# Mutations of an antibody Fv modelled against ribosomal protein uL29

The target was the bacterial large ribosomal subunit protein uL29.

Target sequence: MKEIKDLNLKELKKLNDLDEKALKAELSTSAKNLYVLSMKKEVGELKQTHLIKALRRYIAQVKTVANSKGLNIG

Starting Fv, numbered sequentially along each chain: VH: EVQLVESGGGLVQPGGSLRLSCAASGFTLSNYSIHWVRQAPGKGLEWVAEFSQYLDAAYYADSVKGRFTISADTSKNTAYLQMNSLRAEDTAVYYCAREDDSDDSSGDYFFFAYWGQGTLVTVSS VL: DIQMTQSPSSLSASVGDRVTITCRASQSVASVLAWYQQKPGKAPKLLIYSASNLQSGVPSRFSGSRSGTDFTLTISSLQPEDFATYYCQQNLFRPLTFGQGTKVEIK

Backbone model:
């Protein structure tokens, strides 16, 4: 994970178009990325610490969209 | 101590341009999203723009999109709002604000704990 | 866009009164909602973040709560320094949006 654009974060309009399978995939991918970046931060190897904040907000966005659709994705 | 200081406000005619500055001290600008929020006289707060060095992206309210450009100069620790094609309805006090979140990842905490004092932009003939 | 509908737009109250201000989001914003106090000629001041968390240095008479898309700010015993305008704000989705404000005036 080298740059913020590599995270492929989607805006609300696009998230609203995703089905359950796609929303689950977004959550799973973002959670894995957050875990990896968090571990790098703890050992002092993360240069782009701002990515952690961006991912936390994105995960909250994905969960909120899923909940508004009545989906339980994790 | 964390401080944000806006400057560059003034009187300008419709169709004119103005550049606002938000000088940050006590923190490194590139570690935070900086927002511009405006308040027309006697009116409520309106979000205008965000510069996220986290996302390497700028975001705008529809009312200003295409006319305003947000940027930052990390060597000066300063954010800017370039305002072009100004209209009377752009008359407002313009605040810059730092977006904060919780230091622990226990929740989705995004809020503006630090604001500048504001700078007045008046657009009138 | 997410609309934040704040009510009432103004209210009159006496020192010592319990004051309740509500804010409804047009769709879920989870708990990513802040409350601000603003006095004339001053920048907004953060009171509550994440719907219910009290900002450091804010008196405990202020509290916030969430029920679905409805959010409430409560001042348990109004003090003279609490006469101000209050705003809610969602900060989960762009564009970020504020409620229209509630002016709390002395009776």
């Amino acid at each position: 994970m080298k740059e913020i654009k590599d995270l492929n974060l989607k805006e609300l309009k696009k998230l609203n178009d995703l089905d359950e399978k796609a929303l689950k995939a977004e959550l799973s991918t973002s959670a894995k990325n957050l875990y990896v970046l968090s571990m790098k931060k703890e050992v002092g190897e993360l240069k782009q610490t701002h990515l952690i904040k961006a991912l936390r907000r994105y995960i909250a966005q994905v969960k909120t969209v899923a909940n508004s659709k009545g989906l339980n994705i994790g | 101590e964390v401080q944000l200081v806006e400057s560059g406000g003034g009187l300008v005619q419709p169709g004119g341009s103005l550049r606002l500055s938000c000088a940050a001290s006590g923190f490194t600008l590139s570690n935070y999203s900086i927002h511009w929020v405006r308040q027309a006289p006697g009116k409520g707060l309106e979000w205008v723009a965000e510069f996220s060095q986290y996302l390497d992206a700028a975001y705008y309210a529809d009312s200003v999109k295409g006319r305003f450009t947000i940027s930052a100069d990390t060597s000066k620790n300063t954010a800017y709002l370039q305002m072009n094609s100004l209209r009377a309805e752009d008359t407002a006090v313009y605040y810059c604000a730092r977006e904060d979140d919780s230091d622990d990842s226990s929740g989705d905490y995004f809020f503006f704990a630090y604001w500048g004092q504001g700078t007045l932009v008046t657009v009138s003939s | 866009d997410i609309q934040m509908t704040q009510s009432p737009s103004s209210l009159s109250a006496s020192v010592g009164d319990r004051v309740t201000i509500t804010c409804r989001a047009s769709q879920s914003v989870a708990s990513v909602l802040a409350w601000y106090q603003q006095k004339p000629g001053k920048a907004p001041k953060l009171l509550i973040y994440s719907a219910s968390n009290l900002q450091s240095g804010v008196p405990s008479r202020f509290s916030g709560s969430r029920s679905g898309t409805d959010f409430t700010l409560t001042i348990s015993s109004l003090q003279p320094e609490d006469f101000a305008t209050y705003y809610c704000q969602q900060n989960l989705f762009r564009p970020l949006t504020f409620g229209q404000g509630t002016k709390v005036e002395i009776k």

All structures and binding outcomes described here are computational predictions, and none comes from an assay.

## CDR-L3 and CDR-H2

In trial 1, VL F93Y was predicted to bind more weakly than its parent, the starting design. VL Phe93, in CDR-L3, had rested against Leu12, Gln61, Thr64 and Val65 of the target (residues without a VH or VL label are the target's throughout). The tyrosine variant could not be placed reliably. A hydroxyl is costly to bury without a partner, which may explain a poor fit near the nonpolar Leu12 and Val65.

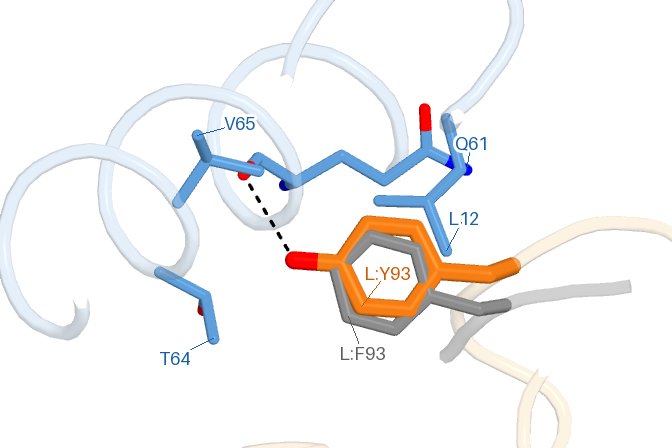
VL F93Y beside Leu12, Gln61, Thr64 and Val65, with the old side chain in gray, the new one in orange and target residues in blue. In every panel, a dashed line is a polar contact in that particular model; some don't hold up in repeat predictions, and the text doesn't count them.

Trial 2 introduced VH Y54W, which left predicted binding about the same. In CDR-H2, VH Tyr54 had lain against His50 and formed a backbone hydrogen bond to it. Tryptophan kept the contact but not the bond, and the larger ring brought no evident benefit. The parent was retained.

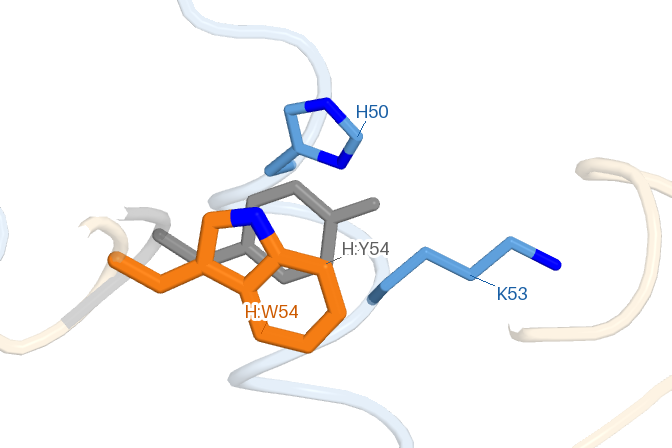
VH Y54W with His50 and Lys53 of the target.

VH L55F, in trial 3, was neither favored nor disfavored by the calculation. The leucine in CDR-H2 had touched Ile4, whereas the phenylalanine met Leu9 and Glu11. One patch of contact appeared to have been traded for another of similar value, and the mutation was not kept.

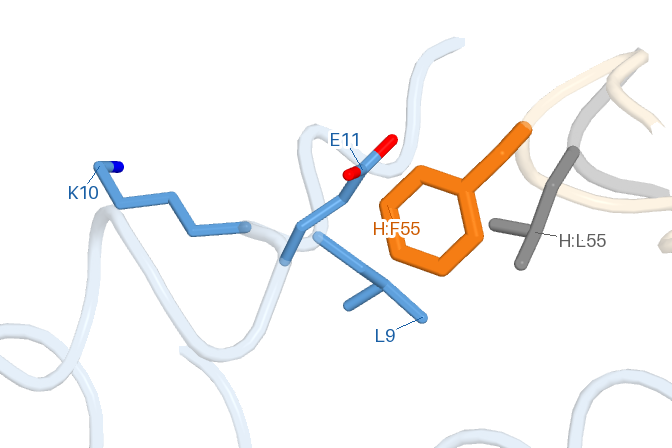
VH L55F near Leu9, Lys10 and Glu11, with the old binder superimposed on the new pose.

In trial 4, VL L92D was disfavored by the calculation. VL Leu92 had covered Ala60, Gln61 and Thr64 while its backbone hydrogen-bonded to Gln61. With aspartate, the binding geometry became uncertain. A short, charged side chain was probably ill suited to this uncharged stretch of helix, and the starting design remained the parent.

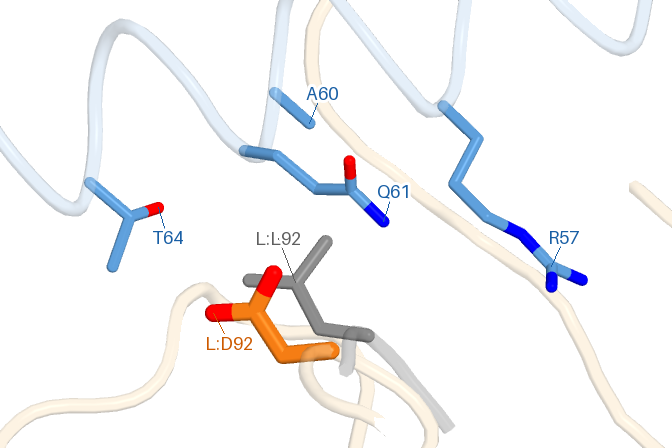
VL L92D superimposed on the parent's pose, with Arg57, Ala60, Gln61 and Thr64.

Trial 5 combined VH Y54E + VH D108Y and was predicted to bind much more tightly. Where tyrosine had engaged only His50, VH Glu54 contacted His50, Lys53 and Ala54 and formed salt bridges with Lys53 and Arg57. In CDR-H3, VH Asp108 had only grazed Arg56 and Ala60, but VH Tyr108 lay against Lys53 and Arg56. VH Glu99 also gained a salt bridge to Lys53, and VH Asp103 a contact with Arg56.

Lysine and arginine offer both charged tips and long aliphatic stems, so a carboxylate and an aromatic ring can complement them in different ways. This trial could not apportion the gain between the mutations. The double mutant became the parent.

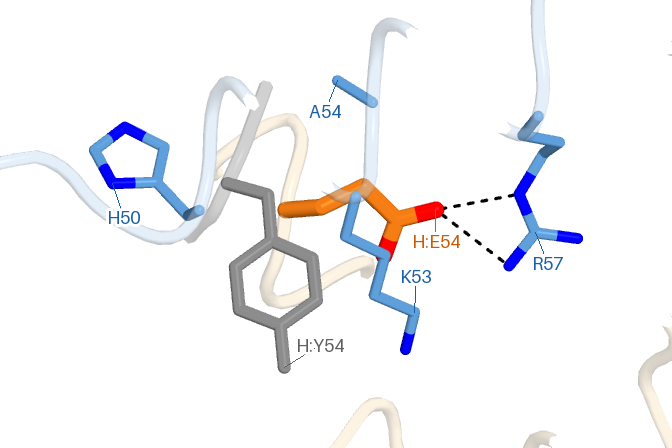
VH Y54E with His50, Lys53, Ala54 and Arg57 of the target.

## CDR-H3

Trial 6 changed one of those positions again with VH Y108E, and binding was predicted to weaken. Glutamate touched Ala60 instead of Lys53 and Arg56. VH Phe110 picked up a contact with Lys53, but VH Asp103 lost both its contact and its salt bridge with Arg56. The ring at VH position 108 thus seemed more useful than an acid, perhaps partly because it supported the surrounding loop. Tyrosine was retained.

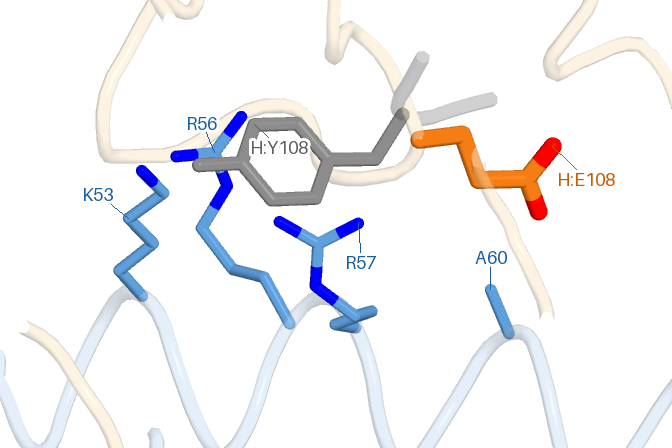
VH Y108E with Lys53, Arg56, Arg57 and Ala60.

The calculation disfavored VH F110E in trial 7. The phenylalanine had rested on Arg57, and glutamate formed a salt bridge with that residue instead. However, the bridges from VH Glu99 to Arg57 and from VH Asp103 to Arg56 disappeared, although VH Tyr109 gained a contact with Ala60. The added acid may have competed with its neighbors in an already acidic loop while removing useful nonpolar surface. It was discarded.

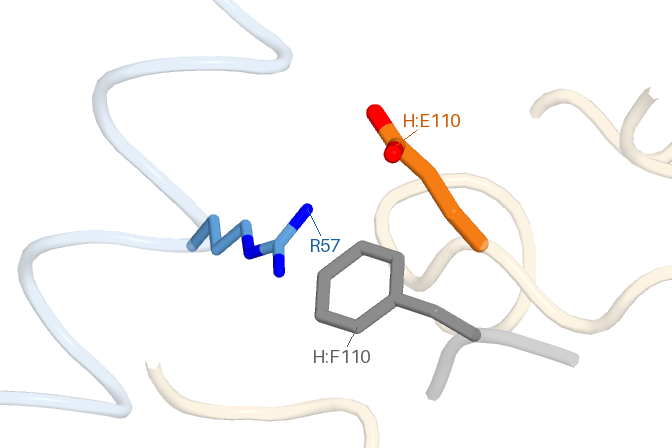
VH F110E beside Arg57 of the target.

In trial 8, VH E99R + VL A30P was predicted to bind much more weakly. VH Glu99 had bridged to Lys53 and Arg57, while VL Ala30, in CDR-L1, had only brushed Thr64. No dependable model of the variant complex emerged. Placing arginine against a positive surface was a plausible cause, but proline could also have distorted CDR-L1. Neither mutation was kept.

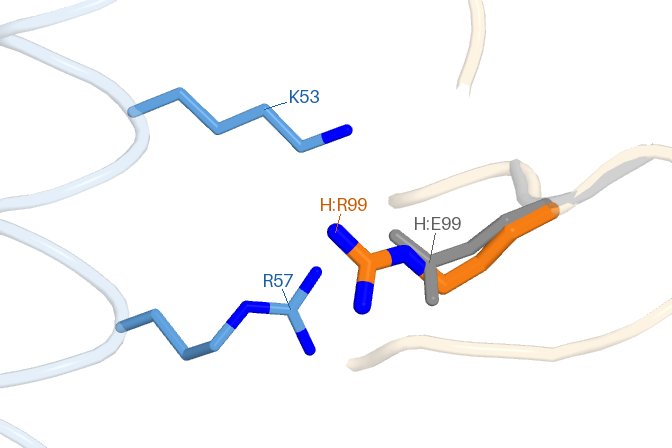
VH E99R superimposed on the parent's pose, with Lys53 and Arg57.

## The light-chain loops

VL A30G, in trial 9, was predicted to bind more tightly and became the parent. Alanine and glycine each made only marginal contact with Thr64, so the contacts did not explain the gain. Glycine permits backbone conformations that other residues disfavor, which may have helped CDR-L1 settle.

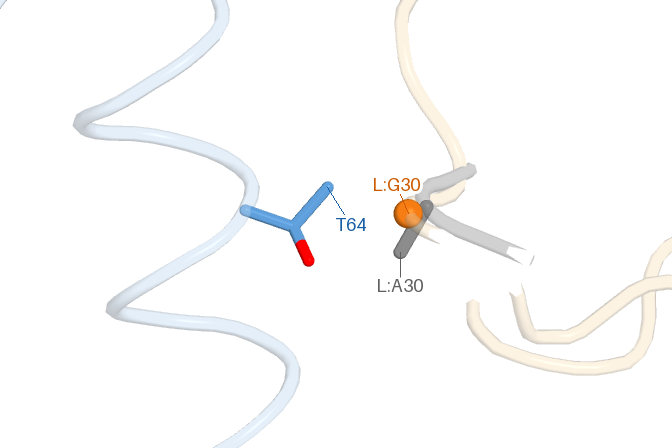
VL A30G near Thr64 of the target.

Trial 10 reversed a charge in CDR-L3 with VL R94E, which the calculation disfavored. VL Arg94 had sat near the similarly charged Arg57, yet glutamate found no stable partner and the binder shifted. VH Glu54 lost its salt bridge to Lys53 and its contacts with Lys53 and Ala54. New interactions, from VH Glu99 to Lys53, VH Asp101 to Arg56 and VH Tyr108 to Ile59, evidently did not compensate. Removing an apparent repulsion did not help the complex as a whole, and arginine stayed.

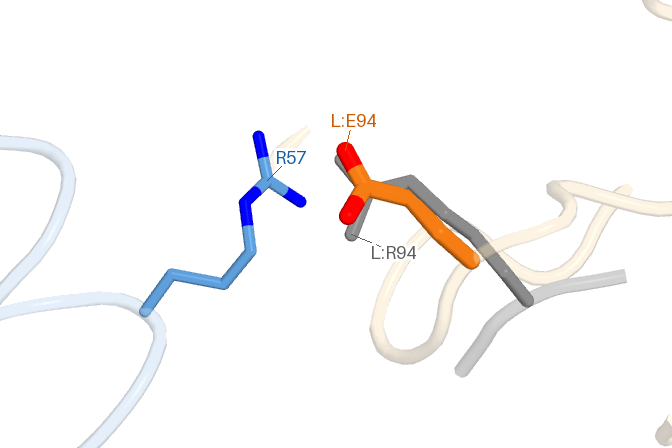
VL R94E with Arg57 of the target.

Trial 11 applied VL F93Y to the current parent and gave weaker predicted binding. This time the complex could be modelled, and tyrosine kept the contacts with Leu12 and Gln61 but lost those with Thr64 and Val65. Together with trial 1, this suggested that the hydroxyl kept the ring from seating fully. Phenylalanine was retained.

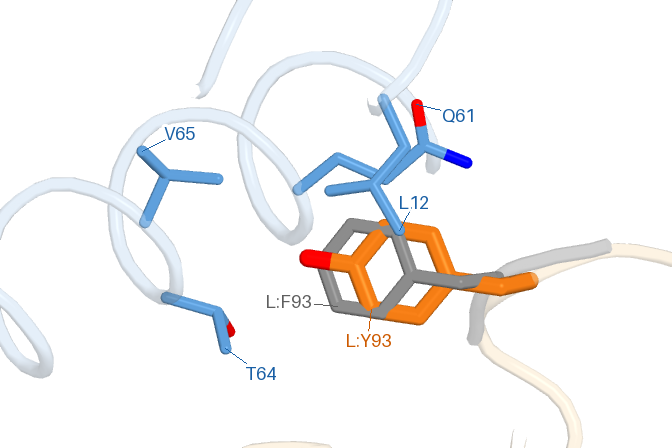
VL F93Y with Leu12, Gln61, Thr64 and Val65.

## The heavy-chain loops and CDR-L3

In trial 12, VH S33E + VH S52T was favored by the calculation. VH Ser33, in CDR-H1, had scarcely reached Lys53, whereas the longer glutamate lay along it and formed a salt bridge. VH Ser52, in CDR-H2, had lacked a consistent partner, and threonine touched His50.

The binder also moved. VH Glu54 gave up Lys53 and Ala54 and hydrogen-bonded to His50, while VH Glu99 added a contact and a backbone hydrogen bond to Lys53. Both mutations were carried forward, with their separate contributions unresolved.

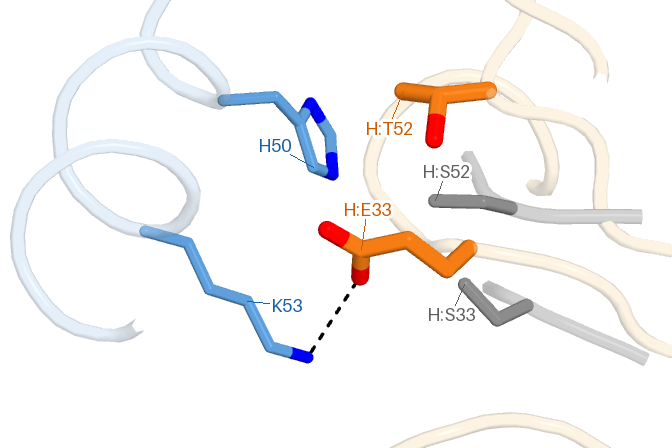
VH S33E + VH S52T with His50 and Lys53.

VH L55H + VL F93I, in trial 13, left predicted binding essentially unchanged. In the parent, VH Leu55 touched Ile4, Gln48, His50 and Leu51, but histidine held none of these. VL Ile93 kept Leu12 and Gln61 and lost Val65. Contacts from VH Glu99 to Lys53 and from VL Ile2 to Leu12 were also lost.

These losses may have been offset by hydrogen bonds from VH Gln53 to Thr49 and from the VH Ser106 backbone to Lys63, and by a salt bridge from VH Asp103 to Arg56. The parent was not replaced.

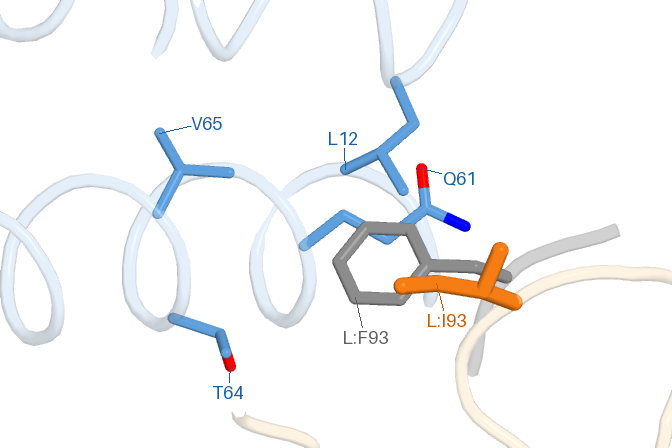
VL F93I with Leu12, Gln61, Thr64 and Val65.

Trial 14, VH E99K + VL F93E, was strongly disfavored by the calculation and yielded no trustworthy binding arrangement. The first mutation put a positive charge where glutamate had paired with Lys53 and Arg57. The second put a carboxylate where phenylalanine had met Leu12, Gln61 and Val65. Either mismatch could have been responsible, and both mutations were dropped.

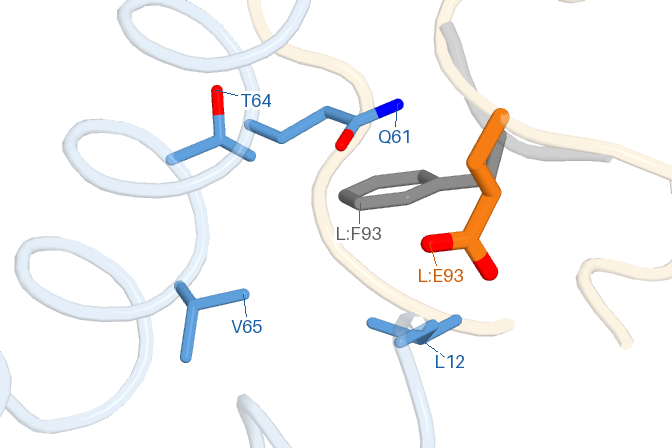
VL F93E superimposed on the parent's pose, with Leu12, Gln61, Thr64 and Val65.

## CDR-L1 and the heavy-chain loops

In trial 15, VL V32Y was predicted to bind more tightly. The valine in CDR-L1 had made no lasting contact, while tyrosine reached Ala60, whose small side chain presumably left room for a ring.

The binder shifted again, and the VH Glu33 salt bridge moved from Lys53 to Arg57. VH Thr52 gained a contact with Ile4, and VH Asp56 came near the similarly charged Glu3. The hydrogen bonds from VH Glu54 to His50 and from VH Glu99 to Lys53 were lost. The gain may therefore have reflected the overall repositioning as well as the new contact. This variant became the parent.

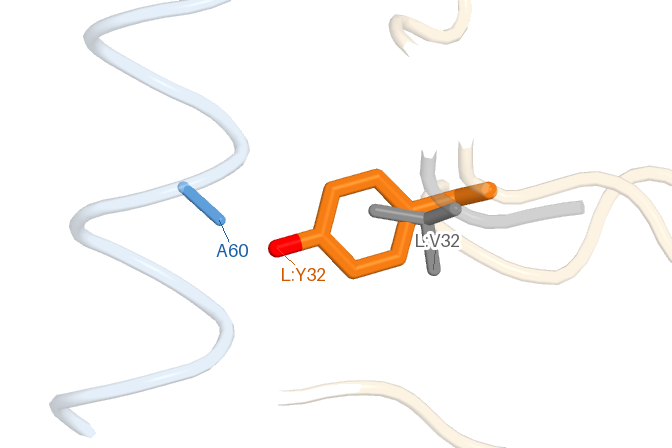
VL V32Y beside Ala60 of the target.

Trial 16 paired VH A57F + VH E99W, and much weaker binding was predicted. VH Ala57, in CDR-H2, had touched Ile4, and VH Glu99 had bridged to Lys53 and Arg57. The variant's placement was unreliable. Crowding by either large ring, or loss of the salt bridges, could have accounted for the result, and the parent stood.

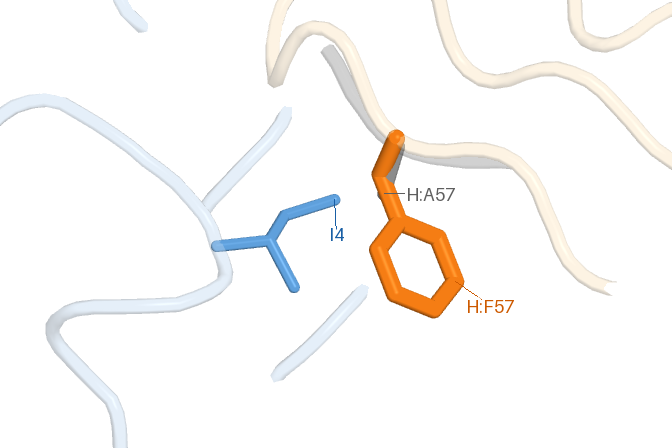
VH A57F superimposed on the parent's pose, with Ile4.

In trial 17, VH I34M made no appreciable difference to predicted binding. Neither isoleucine nor methionine at this CDR-H1 position engaged the target consistently, as would be expected of a side chain facing into the antibody. The mutation was not adopted.

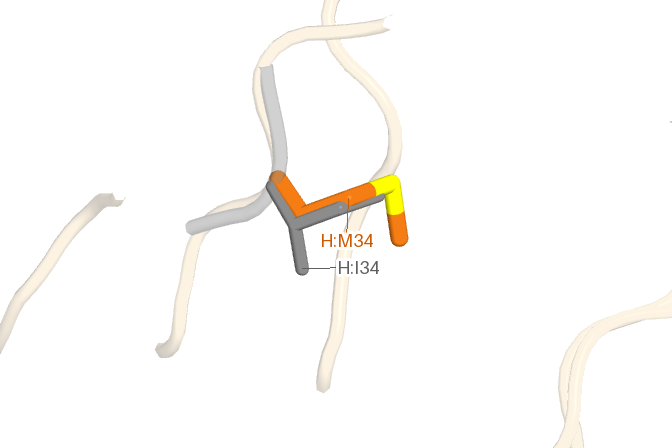
VH I34M, with no target residue close enough to be drawn.

## The complete interface

The best design was that of trial 15, carrying VH S33E + VH S52T + VH Y54E + VH D108Y + VL A30G + VL V32Y. It was predicted to bind much more tightly than the starting design, and its interface was modelled with confidence.

Final Fv: VH: EVQLVESGGGLVQPGGSLRLSCAASGFTLSNYEIHWVRQAPGKGLEWVAEFTQELDAAYYADSVKGRFTISADTSKNTAYLQMNSLRAEDTAVYYCAREDDSDDSSGYYFFFAYWGQGTLVTVSS VL: DIQMTQSPSSLSASVGDRVTITCRASQSVGSYLAWYQQKPGKAPKLLIYSASNLQSGVPSRFSGSRSGTDFTLTISSLQPEDFATYYCQQNLFRPLTFGQGTKVEIK

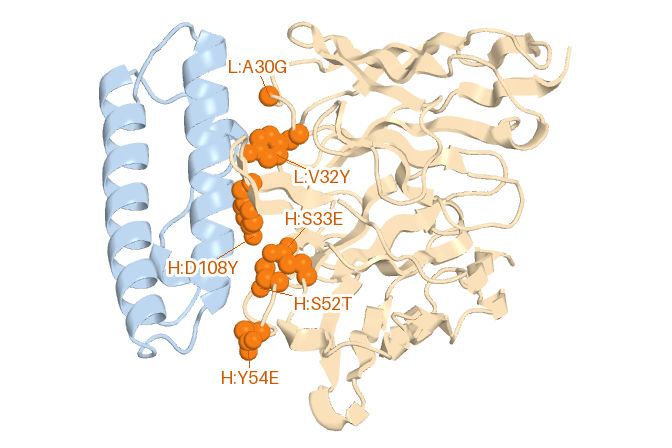
The final complex, with the target in pale blue, the binder in pale orange and side chains differing from the start as orange spheres.

Against Lys53, Arg56 and Arg57, the predictions favored a mixture of acids and aromatic rings. VH Glu33, VH Glu99, VH Asp101 and VH Asp103 supplied salt bridges, while VH Tyr108 and VH Phe110 lay against the basic side chains. Replacing either ring with glutamate was disfavored. So was every variant lacking VH Glu99, although each carried a second mutation.

Around Leu12, Ala60, Gln61, Thr64 and Val65, the predictions favored the nonpolar VL Leu92 and VL Phe93, with tyrosine at VL position 32 and glycine at VL position 30. Near Ile4 and His50, the final design used VH Thr52, VH Gln53, VH Glu54, VH Asp56 and VH Ala57, and larger rings tried in this loop gave no predicted gain.

The calculations argued against an acid at VL position 92, tyrosine at VL position 93, and reversing the charge of VL Arg94 merely because it lay near Arg57. Overall, they favored acids placed where they could reach the basic patch without displacing its aromatic partners, alongside a nonpolar CDR-L3 surface on the neighboring stretch of helix.